The target is a peptidase C26 family protein from Corynebacterium.

Target sequence: MTEITIIQPDPTVPIGRIAPWLEEIGATYTTVRLCREPVPAITDCGEGIIILGGAMDALNEEKAPWLPALRTLLDDALTTHIPVIGICLGHQIIANCFGGTVTVAAPGQGQEGAAEVTLTSEGACDPLLGALPTTFEVAESHFDAVDVLPPQATLLATGEPCPVQAFRLGSIVGVQFHPEATPELVEEWSKTNGTDSEAIVAKLRAVDKQVEANGRALIAAFVEQVGANQPKRACSVDAGV

Starting binder, a 74-residue minibinder: HPLTEQERFNLMLAARLEFDEEIARSGGQTAATDALQEEFYKEVFKLFADPNVPDFAARLQEILERYLARHRRL

Co-folded model of the target and the binder:
Amino acid sequence: MTEITIIQPDPTVPIGRIAPWLEEIGATYTTVRLCREPVPAITDCGEGIIILGGAMDALNEEKAPWLPALRTLLDDALTTHIPVIGICLGHQIIANCFGGTVTVAAPGQGQEGAAEVTLTSEGACDPLLGALPTTFEVAESHFDAVDVLPPQATLLATGEPCPVQAFRLGSIVGVQFHPEATPELVEEWSKTNGTDSEAIVAKLRAVDKQVEANGRALIAAFVEQVGANQPKRACSVDAGV
Amino acid sequence: HPLTEQERFNLMLAARLEFDEEIARSGGQTAATDALQEEFYKEVFKLFADPNVPDFAARLQEILERYLARHRRL
């Protein structure tokens, strides 16, 4: 049975729709809440890791003192080939960890609500992003953005006004959009942001069936990749013995 | 030699950052600069999204120079 470790930096950004999708697939998960618990060692994680978003920025160790430990976990996951998907803040933390650049409150790149994302040529062939149509609907909620990809990272998806929507570095994928979010959750976030939550959520509800289907397909592909990766872990040399 | 998709993407990002820096140097964001910036981003993304643009780097530079000139007139 596949086990997924959920890293939750911010209690206001829960696992969301990912929980029932994992249950449908027969995967189990354990949530690590960084406001209450330390970042786990890679040897204490499941076969795959999902890093959720949060309201803090990817750079501020004072407000997010767990950032150094999370970078260690990410480095260990890359070295040991453990599949990771980072969502929004998680995507930005991954980019910063591996030498990319994140801009806080990036001018003109902020998004709230329904958006359209387009796969690159590499994204169409990616085991995760390739499960999605060339152009697909997502939920967005962010003001910070990745402006420079990590060295050796491959751009998988792009869009307007935020061009870095997804990338891969080895076993690690980051996505800027929120596959886990319901319209109600985006509404709550927009109210906290002081933006026009009623207009934002109305537009998102109009396309939510597509948004949900895309998120479900992405997570199903992730669990499939985690399951396919497991035969190689029987060679425990990569596990650091 | 033709640029790869990722090379074109990186050039587009560099052009966006250059325009952002010019706005910051010139007194920062206003409603007029926000609108101009949005228009610029849309145009360079449209250029990037077309895989068959001849002389991509030159065309991108031409767009950037036009928007820098428009910004100076604000």
């Amino acid at each position: 049975m596949t086990e997924i470790t959920i890293i939750q930096p911010d209690p206001t950004v829960p696992i969301g729709r990912i929980a029932p999708w994992l249950e449908e697939i027969g995967a189990t998960y354990t949530t690590v809440r960084l406001c209450r618990e330390p970042v786990p060692a890679i040897t204490d994680c499941g076969e795959g890791i999902i890093i959720l978003g949060g309201a803090m920025d990817a750079l501020n160790e004072e407000k997010a003192p767990w950032l150094p430990a999370l970078r260690t976990l990410l480095d260990d996951a890359l070295t040991t080939h453990i599949p990771v998907i980072g969502i929004c803040l998680g995507h930005q933390i991954i980019a910063n960890c591996f030498g990319g650049t994140v801009t806080v409150a990036a001018p003109g790149q902020g998004q709230e609500g329904a958006a359209e994302v387009t796969l690159t040529s590499e994204g169409a062939c990616d085991p995760l992003l390739g499960a999605l149509p060339t152009t697909f609907e997502v939920a967005e909620s962010h003001f910070d953005a990745v402006d420079v990809l990590p060295p050796q990272a491959t751009l998988l998806a792009t869009g307007e006004p935020c061009p870095v929507q997804a990338f891969r570095l080895g076993s690690i994928v980051g996505v800027q959009f929120h596959p886990e979010a319901t319209p109600e959750l985006v509404e709550e976030w927009s109210k906290t942001n002081g933006t026009d939550s009623e207009a934002i959520v109305a537009k998102l509800r109009a396309v939510d069936k597509q948004v949900e289907a895309n998120g479900r397909a992405l997570i199903a592909a992730f669990v499939e990749q985690v399951g396919a990766n497991q035969p190689k872990r029987a060679c425990s040399v990569d596990a650091g013995v | 030699h033709p640029l790869t998709e990722q090379e074109r993407f990186n050039l587009m990002l560099a052009a966006r950052l250059e325009f952002d820096e010019e706005i910051a140097r010139s007194g920062g964001q206003t409603a007029a600069t926000d609108a101009l910036q949005e228009e610029f981003y849309k145009e360079v993304f449209k250029l990037f999204a077309d895989p068959n643009v001849p002389d991509f780097a030159a065309r991108l530079q031409e767009i950037l120079e036009r928007y820098l000139a428009r910004h100076r007139r604000l």

All structures and binding effects described here are predicted by computation, and none has been measured.

## Mutant 1: L17M

Engineered into the starting design, L17M is predicted to loosen binding to the target. The edit replaces a branched hydrophobic side chain in the binder's first helix with a more flexible one. Neither design settles into a reliable pose on the target, so there are no contacts to explain the loss. The starting design stays.

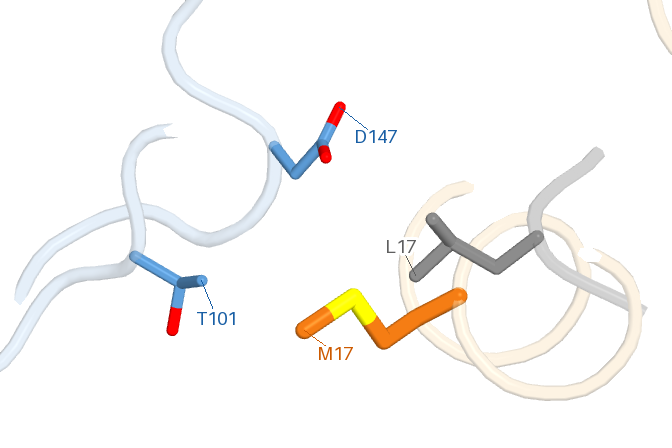
L17M near target Thr101 and Asp147, with the old side chain in gray, the new one in orange and target residues in blue. Each close-up shows one of several predicted models, with close polar atoms joined by dashes; the text follows the consensus of the predictions, so the two can differ.

## Mutant 2: Y41G

The model says Y41G strengthens the interface with the target. The binder now takes up a defined pose, although Gly41, in its second helix, makes no lasting contact itself. Perhaps the bulky tyrosine keeps this helix from lying against the target, but without a reliable earlier pose that remains an inference. This mutant becomes the best design so far.

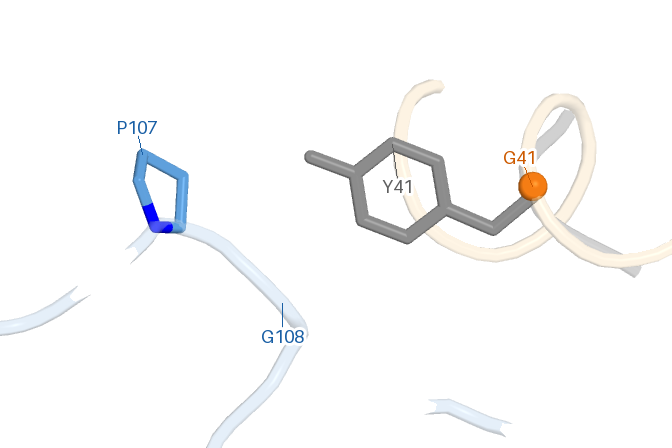
Y41G with target Pro107 and Gly108.

## Mutant 3: F9M + K42N + F45H

In predicted binding, F9M + K42N + F45H is severely impaired. Before the edits, binder Phe9 rests against a hydrophobic patch formed by target Leu155, Pro163 and Val164. Binder Phe45 lies along target Thr158, Gly159 and Glu160, while binder Lys42 only grazes Glu160. The mutant has no dependable pose. Losing both phenyl rings is a plausible cause, but the three edits cannot be separated, and none is kept.

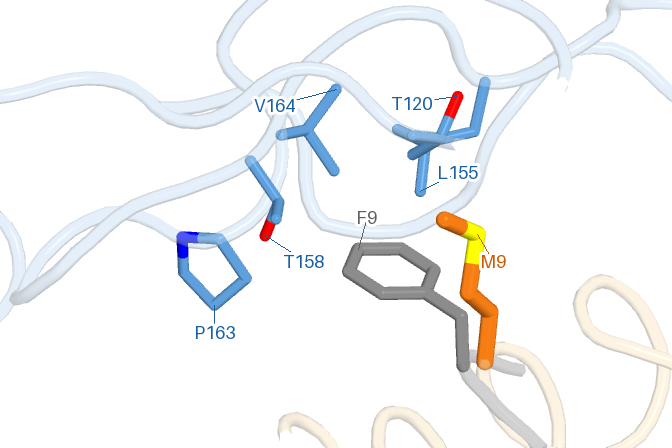
F9M, laid onto the earlier design's pose, with target Thr120, Leu155, Thr158, Pro163 and Val164.

## Mutant 4: F9W

Evaluated computationally, F9W hurts binding badly. Tryptophan is aromatic and largely hydrophobic, like the phenylalanine it replaces, yet the model can no longer place the binder with confidence. The larger ring system may not fit the space beside target Leu155, Pro163 and Val164, since a hydrophobic patch constrains shape as well as chemistry. Phe9 stays.

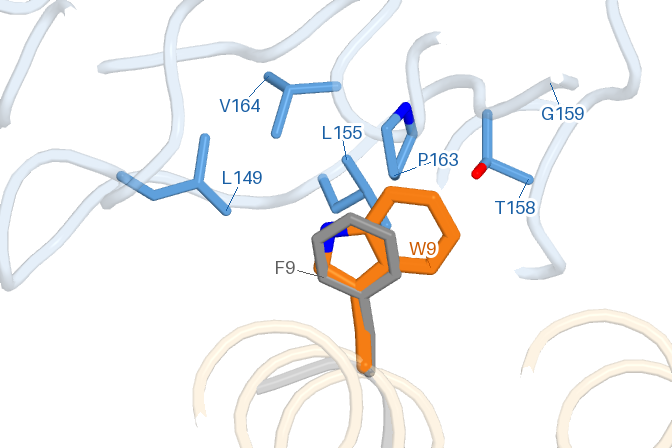
F9W, laid onto the earlier design's pose, with target Leu149, Leu155, Thr158, Gly159, Pro163 and Val164.

## Mutant 5: D20H

D20H is built from the best design so far and is predicted to be the weaker binder. The edit trades a negative charge in the first helix for a mostly neutral ring. Both side chains lean on target Pro107, so the contacts do not explain the decline. Asp20 is retained.

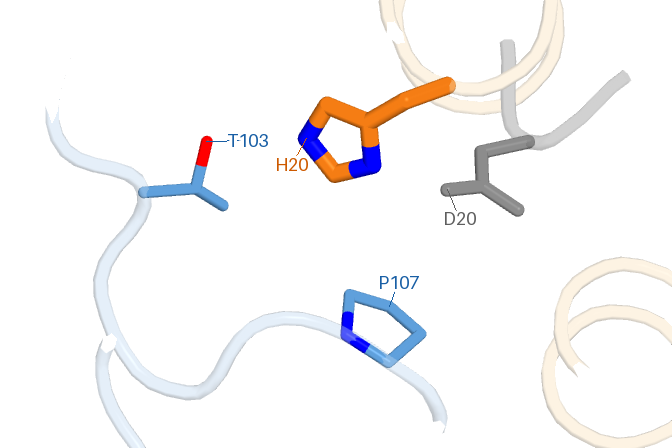
D20H with target Thr103 and Pro107.

## Mutant 6: E5Y + Q6W + N10W

E5Y + Q6W + N10W is expected to impair binding greatly. Binder Glu5 sits against target Thr120 and hydrogen-bonds to both the backbone and the side chain of Ser121. Binder Gln6 touches target Thr154 and hydrogen-bonds to the backbone of Ala153 and Leu155, while binder Asn10 just brushes target Leu149.

With three large aromatics in their place, no reliable pose remains. The rings probably crowd the start of the first helix and cannot reproduce its hydrogen bonds, though no single edit can be blamed. All three are dropped.

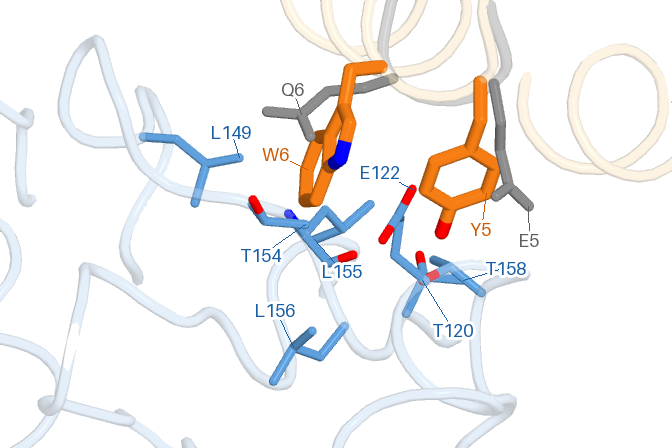
Q6W and E5Y, laid onto the earlier design's pose, with target Thr120, Glu122, Leu149, Thr154, Leu155, Leu156 and Thr158.

## Mutant 7: F45L

Introduced into the best design so far, F45L sharply loosens predicted binding. The phenyl ring lies across target Thr158, Gly159 and Glu160, and with leucine the binder's placement becomes uncertain. Glycine has no side chain, so it exposes backbone that a flat ring can cover. Branched leucine presumably matches that surface poorly despite being hydrophobic. Phe45 stays.

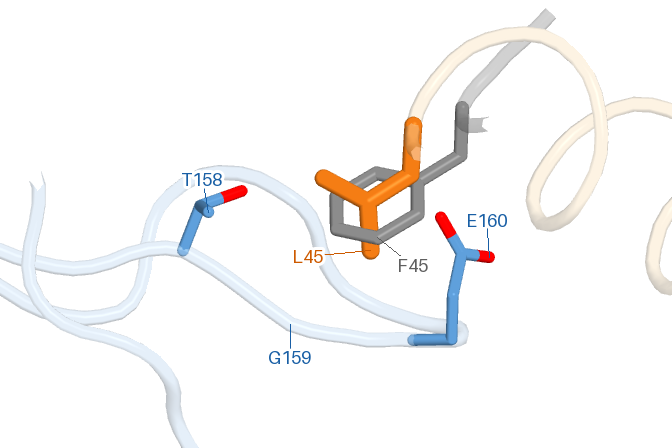
F45L with target Thr158, Gly159 and Glu160.

## Mutant 8: N10Q + D34E + F45Y

According to the model, N10Q + D34E + F45Y strengthens the interface. Binder Tyr45 covers the same three target residues as phenylalanine, consistent with a preference for a flat, six-membered ring. Binder Gln10 grazes target Leu149 much as asparagine does, and Glu34 just reaches target Gly108, whereas the shorter aspartate has no stable contact. Elsewhere, binder Gln6 now nestles against target Leu155.

These are subtle shifts, and the gain cannot be assigned to one edit. All three carry forward in the new best design so far.

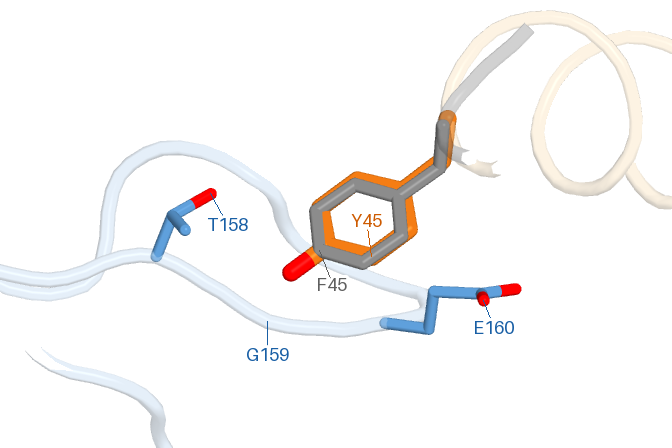
F45Y with target Thr158, Gly159 and Glu160.

## Mutant 9: D20E + Q29F + E34V

As modelled, binding of D20E + Q29F + E34V is heavily impaired. Beforehand, binder Asp20 sits close to the like-charged target Asp147. Gln29, in the loop between the binder's first two helices, rests on target Pro107, and binder Glu34 skims target Gly108.

The mutant loses its defined pose. Glutamate preserves the potentially repulsive charge, phenylalanine adds bulk to the loop, and valine suits a helix less well than glutamate. Any of these could contribute, and the set is discarded.

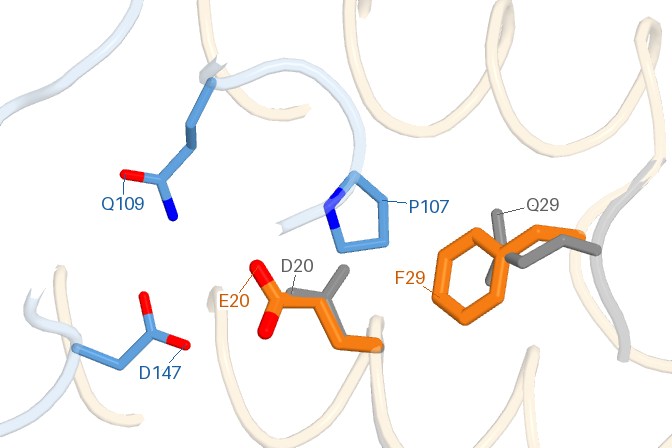
Q29F and D20E, laid onto the earlier design's pose, with target Pro107, Gln109 and Asp147.

## Mutant 10: E5T + Q6N + R16K

When binding is computed for E5T + Q6N + R16K, the edits do considerable harm. Binder Glu5 supplies the hydrogen bonds to target Ser121. Binder Gln6 contacts target Glu122 and Leu155, bonding to the latter's backbone, and binder Arg16 lies against target Gln109 and Pro163.

The replacements are all polar, yet no trustworthy pose survives. Threonine and asparagine may be too short to reach the same partners, and lysine lacks arginine's broad, flat tip. Their separate effects are unknown, and none is adopted.

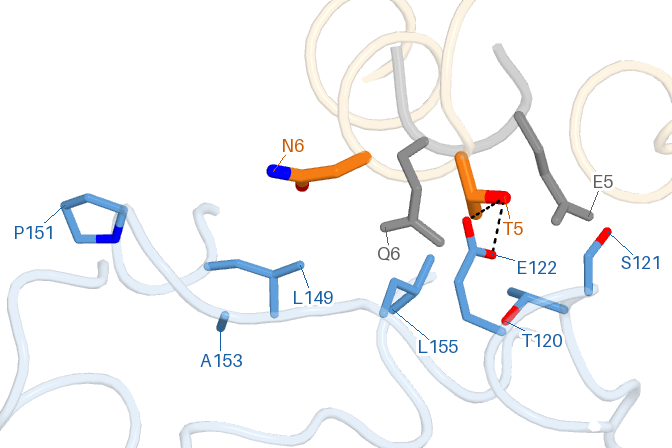
Q6N and E5T with target Thr120, Ser121, Glu122, Leu149, Pro151, Ala153 and Leu155.

## Mutant 11: F9A

Made from the best design so far, F9A is predicted to be a much weaker binder. The edit removes the ring that meets target Leu155, Pro163 and Val164, and the model finds no convincing pose. In this background the binder seems to depend on that hydrophobic contact, which a methyl group cannot supply. The edit is set aside.

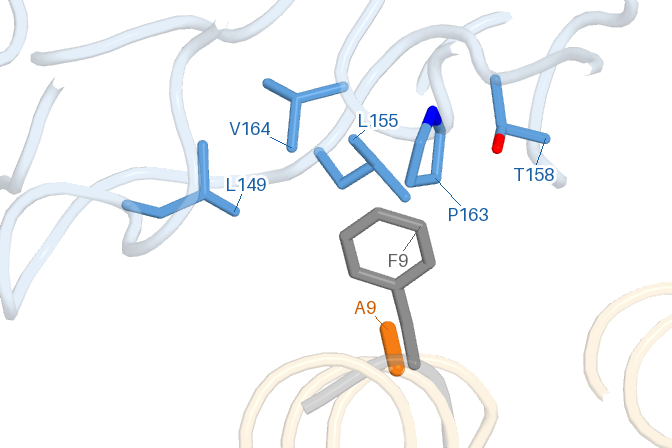
F9A, laid onto the earlier design's pose, with target Leu149, Leu155, Thr158, Pro163 and Val164.

## Mutant 12: E5G + L13E + Q37F

E5G + L13E + Q37F is expected to weaken binding drastically. Binder Glu5 bonds to target Ser121, Leu13 presses against target Pro163 and Val164, and Gln37 rests on target Pro107. After the edits, the binder has no settled position. Glycine removes the hydrogen-bonding side chain, glutamate brings charge to a hydrophobic patch, and phenylalanine adds bulk. The first two look especially costly, but that is chemical inference. None is kept.

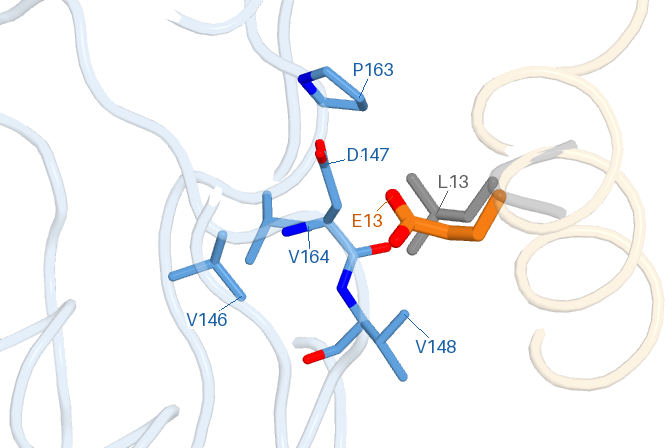
L13E, laid onto the earlier design's pose, with target Val146, Asp147, Val148, Pro163 and Val164.

## Mutant 13: Q29Y + E34Q + Q37Y

Engineered into the best design so far, Q29Y + E34Q + Q37Y loosens predicted binding. Both binder tyrosines keep the glutamines' contact with target Pro107, and Tyr37 also reaches Gly108. Binder Gln34 lightly touches both target residues, where glutamate grazes only Gly108. Binder Asp20 also loses its close approach to target Asp147.

These changes look harmless or helpful, so they do not account for the result. More contact need not mean a better design, and the edits are dropped.

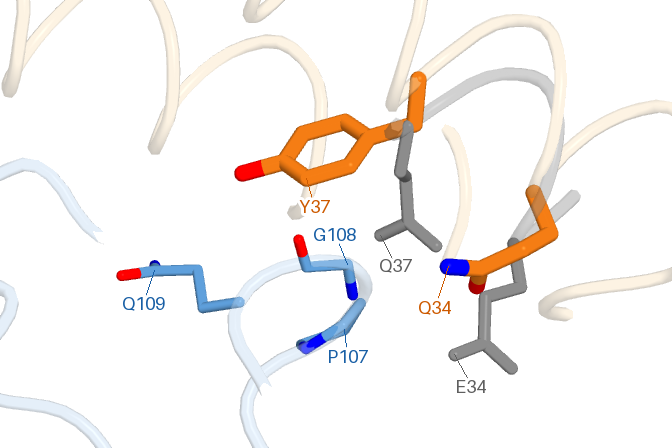
Q37Y and E34Q with target Pro107, Gly108 and Gln109.

## Mutant 14: F9A + L17K + A49R

The model says F9A + L17K + A49R greatly strengthens the interface. Binder Leu17 only brushes target Asp147 and Val148, but Lys17 forms a salt bridge with Asp147 and lies against Val148. Lysine suits this spot because it offers a positive tip on a hydrocarbon stem. Binder Arg49 reaches target Thr118, where alanine makes no lasting contact.

Ala9 keeps just a slight touch on target Leu155. Elsewhere, binder Leu13 gains contact with target Leu149, binder Met12 leaves target Pro163, and binder Asp20 no longer sits close to target Asp147.

F9A alone is very damaging in this same background, so L17K, A49R or both must change the picture. The salt bridge is an attractive explanation, but it is not tested separately, and we cannot tell whether Ala9 now helps or is merely tolerated. All three edits carry forward.

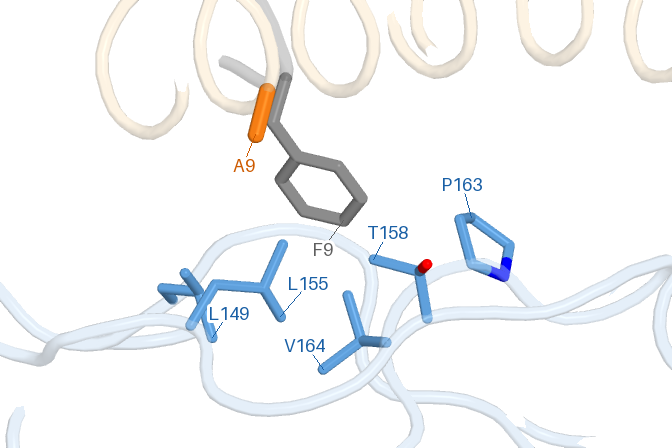
F9A with target Leu149, Leu155, Thr158, Pro163 and Val164.

## Mutant 15: F19L + E22Y + F56Y

In predicted binding, F19L + E22Y + F56Y is essentially unchanged. Binder positions 19 and 22 are in the first helix, and 56 is in the third. None makes a persistent target contact before or after editing, which likely explains the lack of effect. The edits are not carried forward.

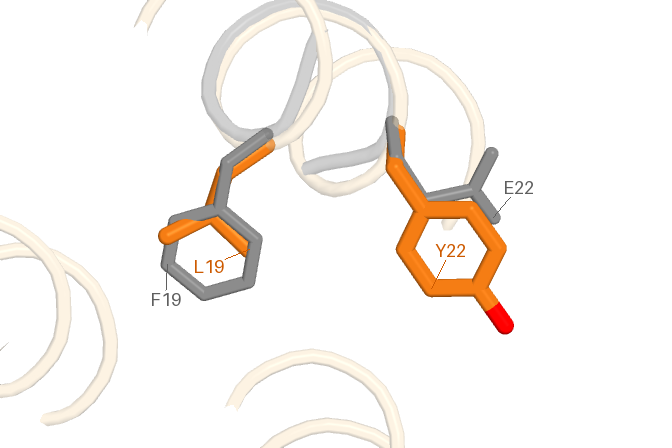
F19L and E22Y, with no target residue close enough to be drawn.

## What the predictions favor

The best design overall is mutant 14, which carries F9A + N10Q + L17K + D34E + Y41G + F45Y + A49R. It has a confidently modelled interface and is predicted to bind far better than the starting design.

Final sequence: HPLTEQERAQLMLAARKEFDEEIARSGGQTAATEALQEEFGKEVYKLFRDPNVPDFAARLQEILERYLARHRRL

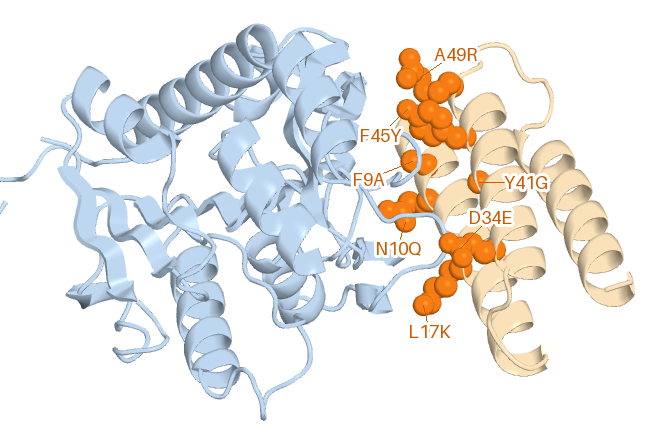
The final complex, with the target in pale blue, the binder in pale orange and side chains that differ from the start as orange spheres.

Along the binder's first helix, the predictions favor long polar side chains at positions 5 and 6, where glutamate and glutamine hydrogen-bond to target Ser121 and the Leu155 backbone. Hydrophobic Leu13 covers target Leu149, Pro163 and Val164, while Arg16 rests on Pro163 and bonds to the Pro161 backbone. At position 17, a long, positive side chain complements target Asp147 and Val148.

In the second helix, they favor glycine over tyrosine at 41 and a flat aromatic ring at 45. In the final model, Tyr45 spans target Thr158 to Glu160 and hydrogen-bonds to Thr158. Binder Phe48 also contacts Thr158, Arg49 meets target Thr118, and binder Gln29 and Gln37 rest on target Pro107.

The predictions argue against tryptophan at 9, leucine at 45, histidine at 20 and methionine at 17. With less certainty, because the edits come in groups, they discourage short or bulky replacements at 5 and 6, negative charge at 13, and aromatics at 29 and 37. Alanine at 9 fares well only in the design that also carries Lys17 and Arg49, so avoid removing that ring on its own.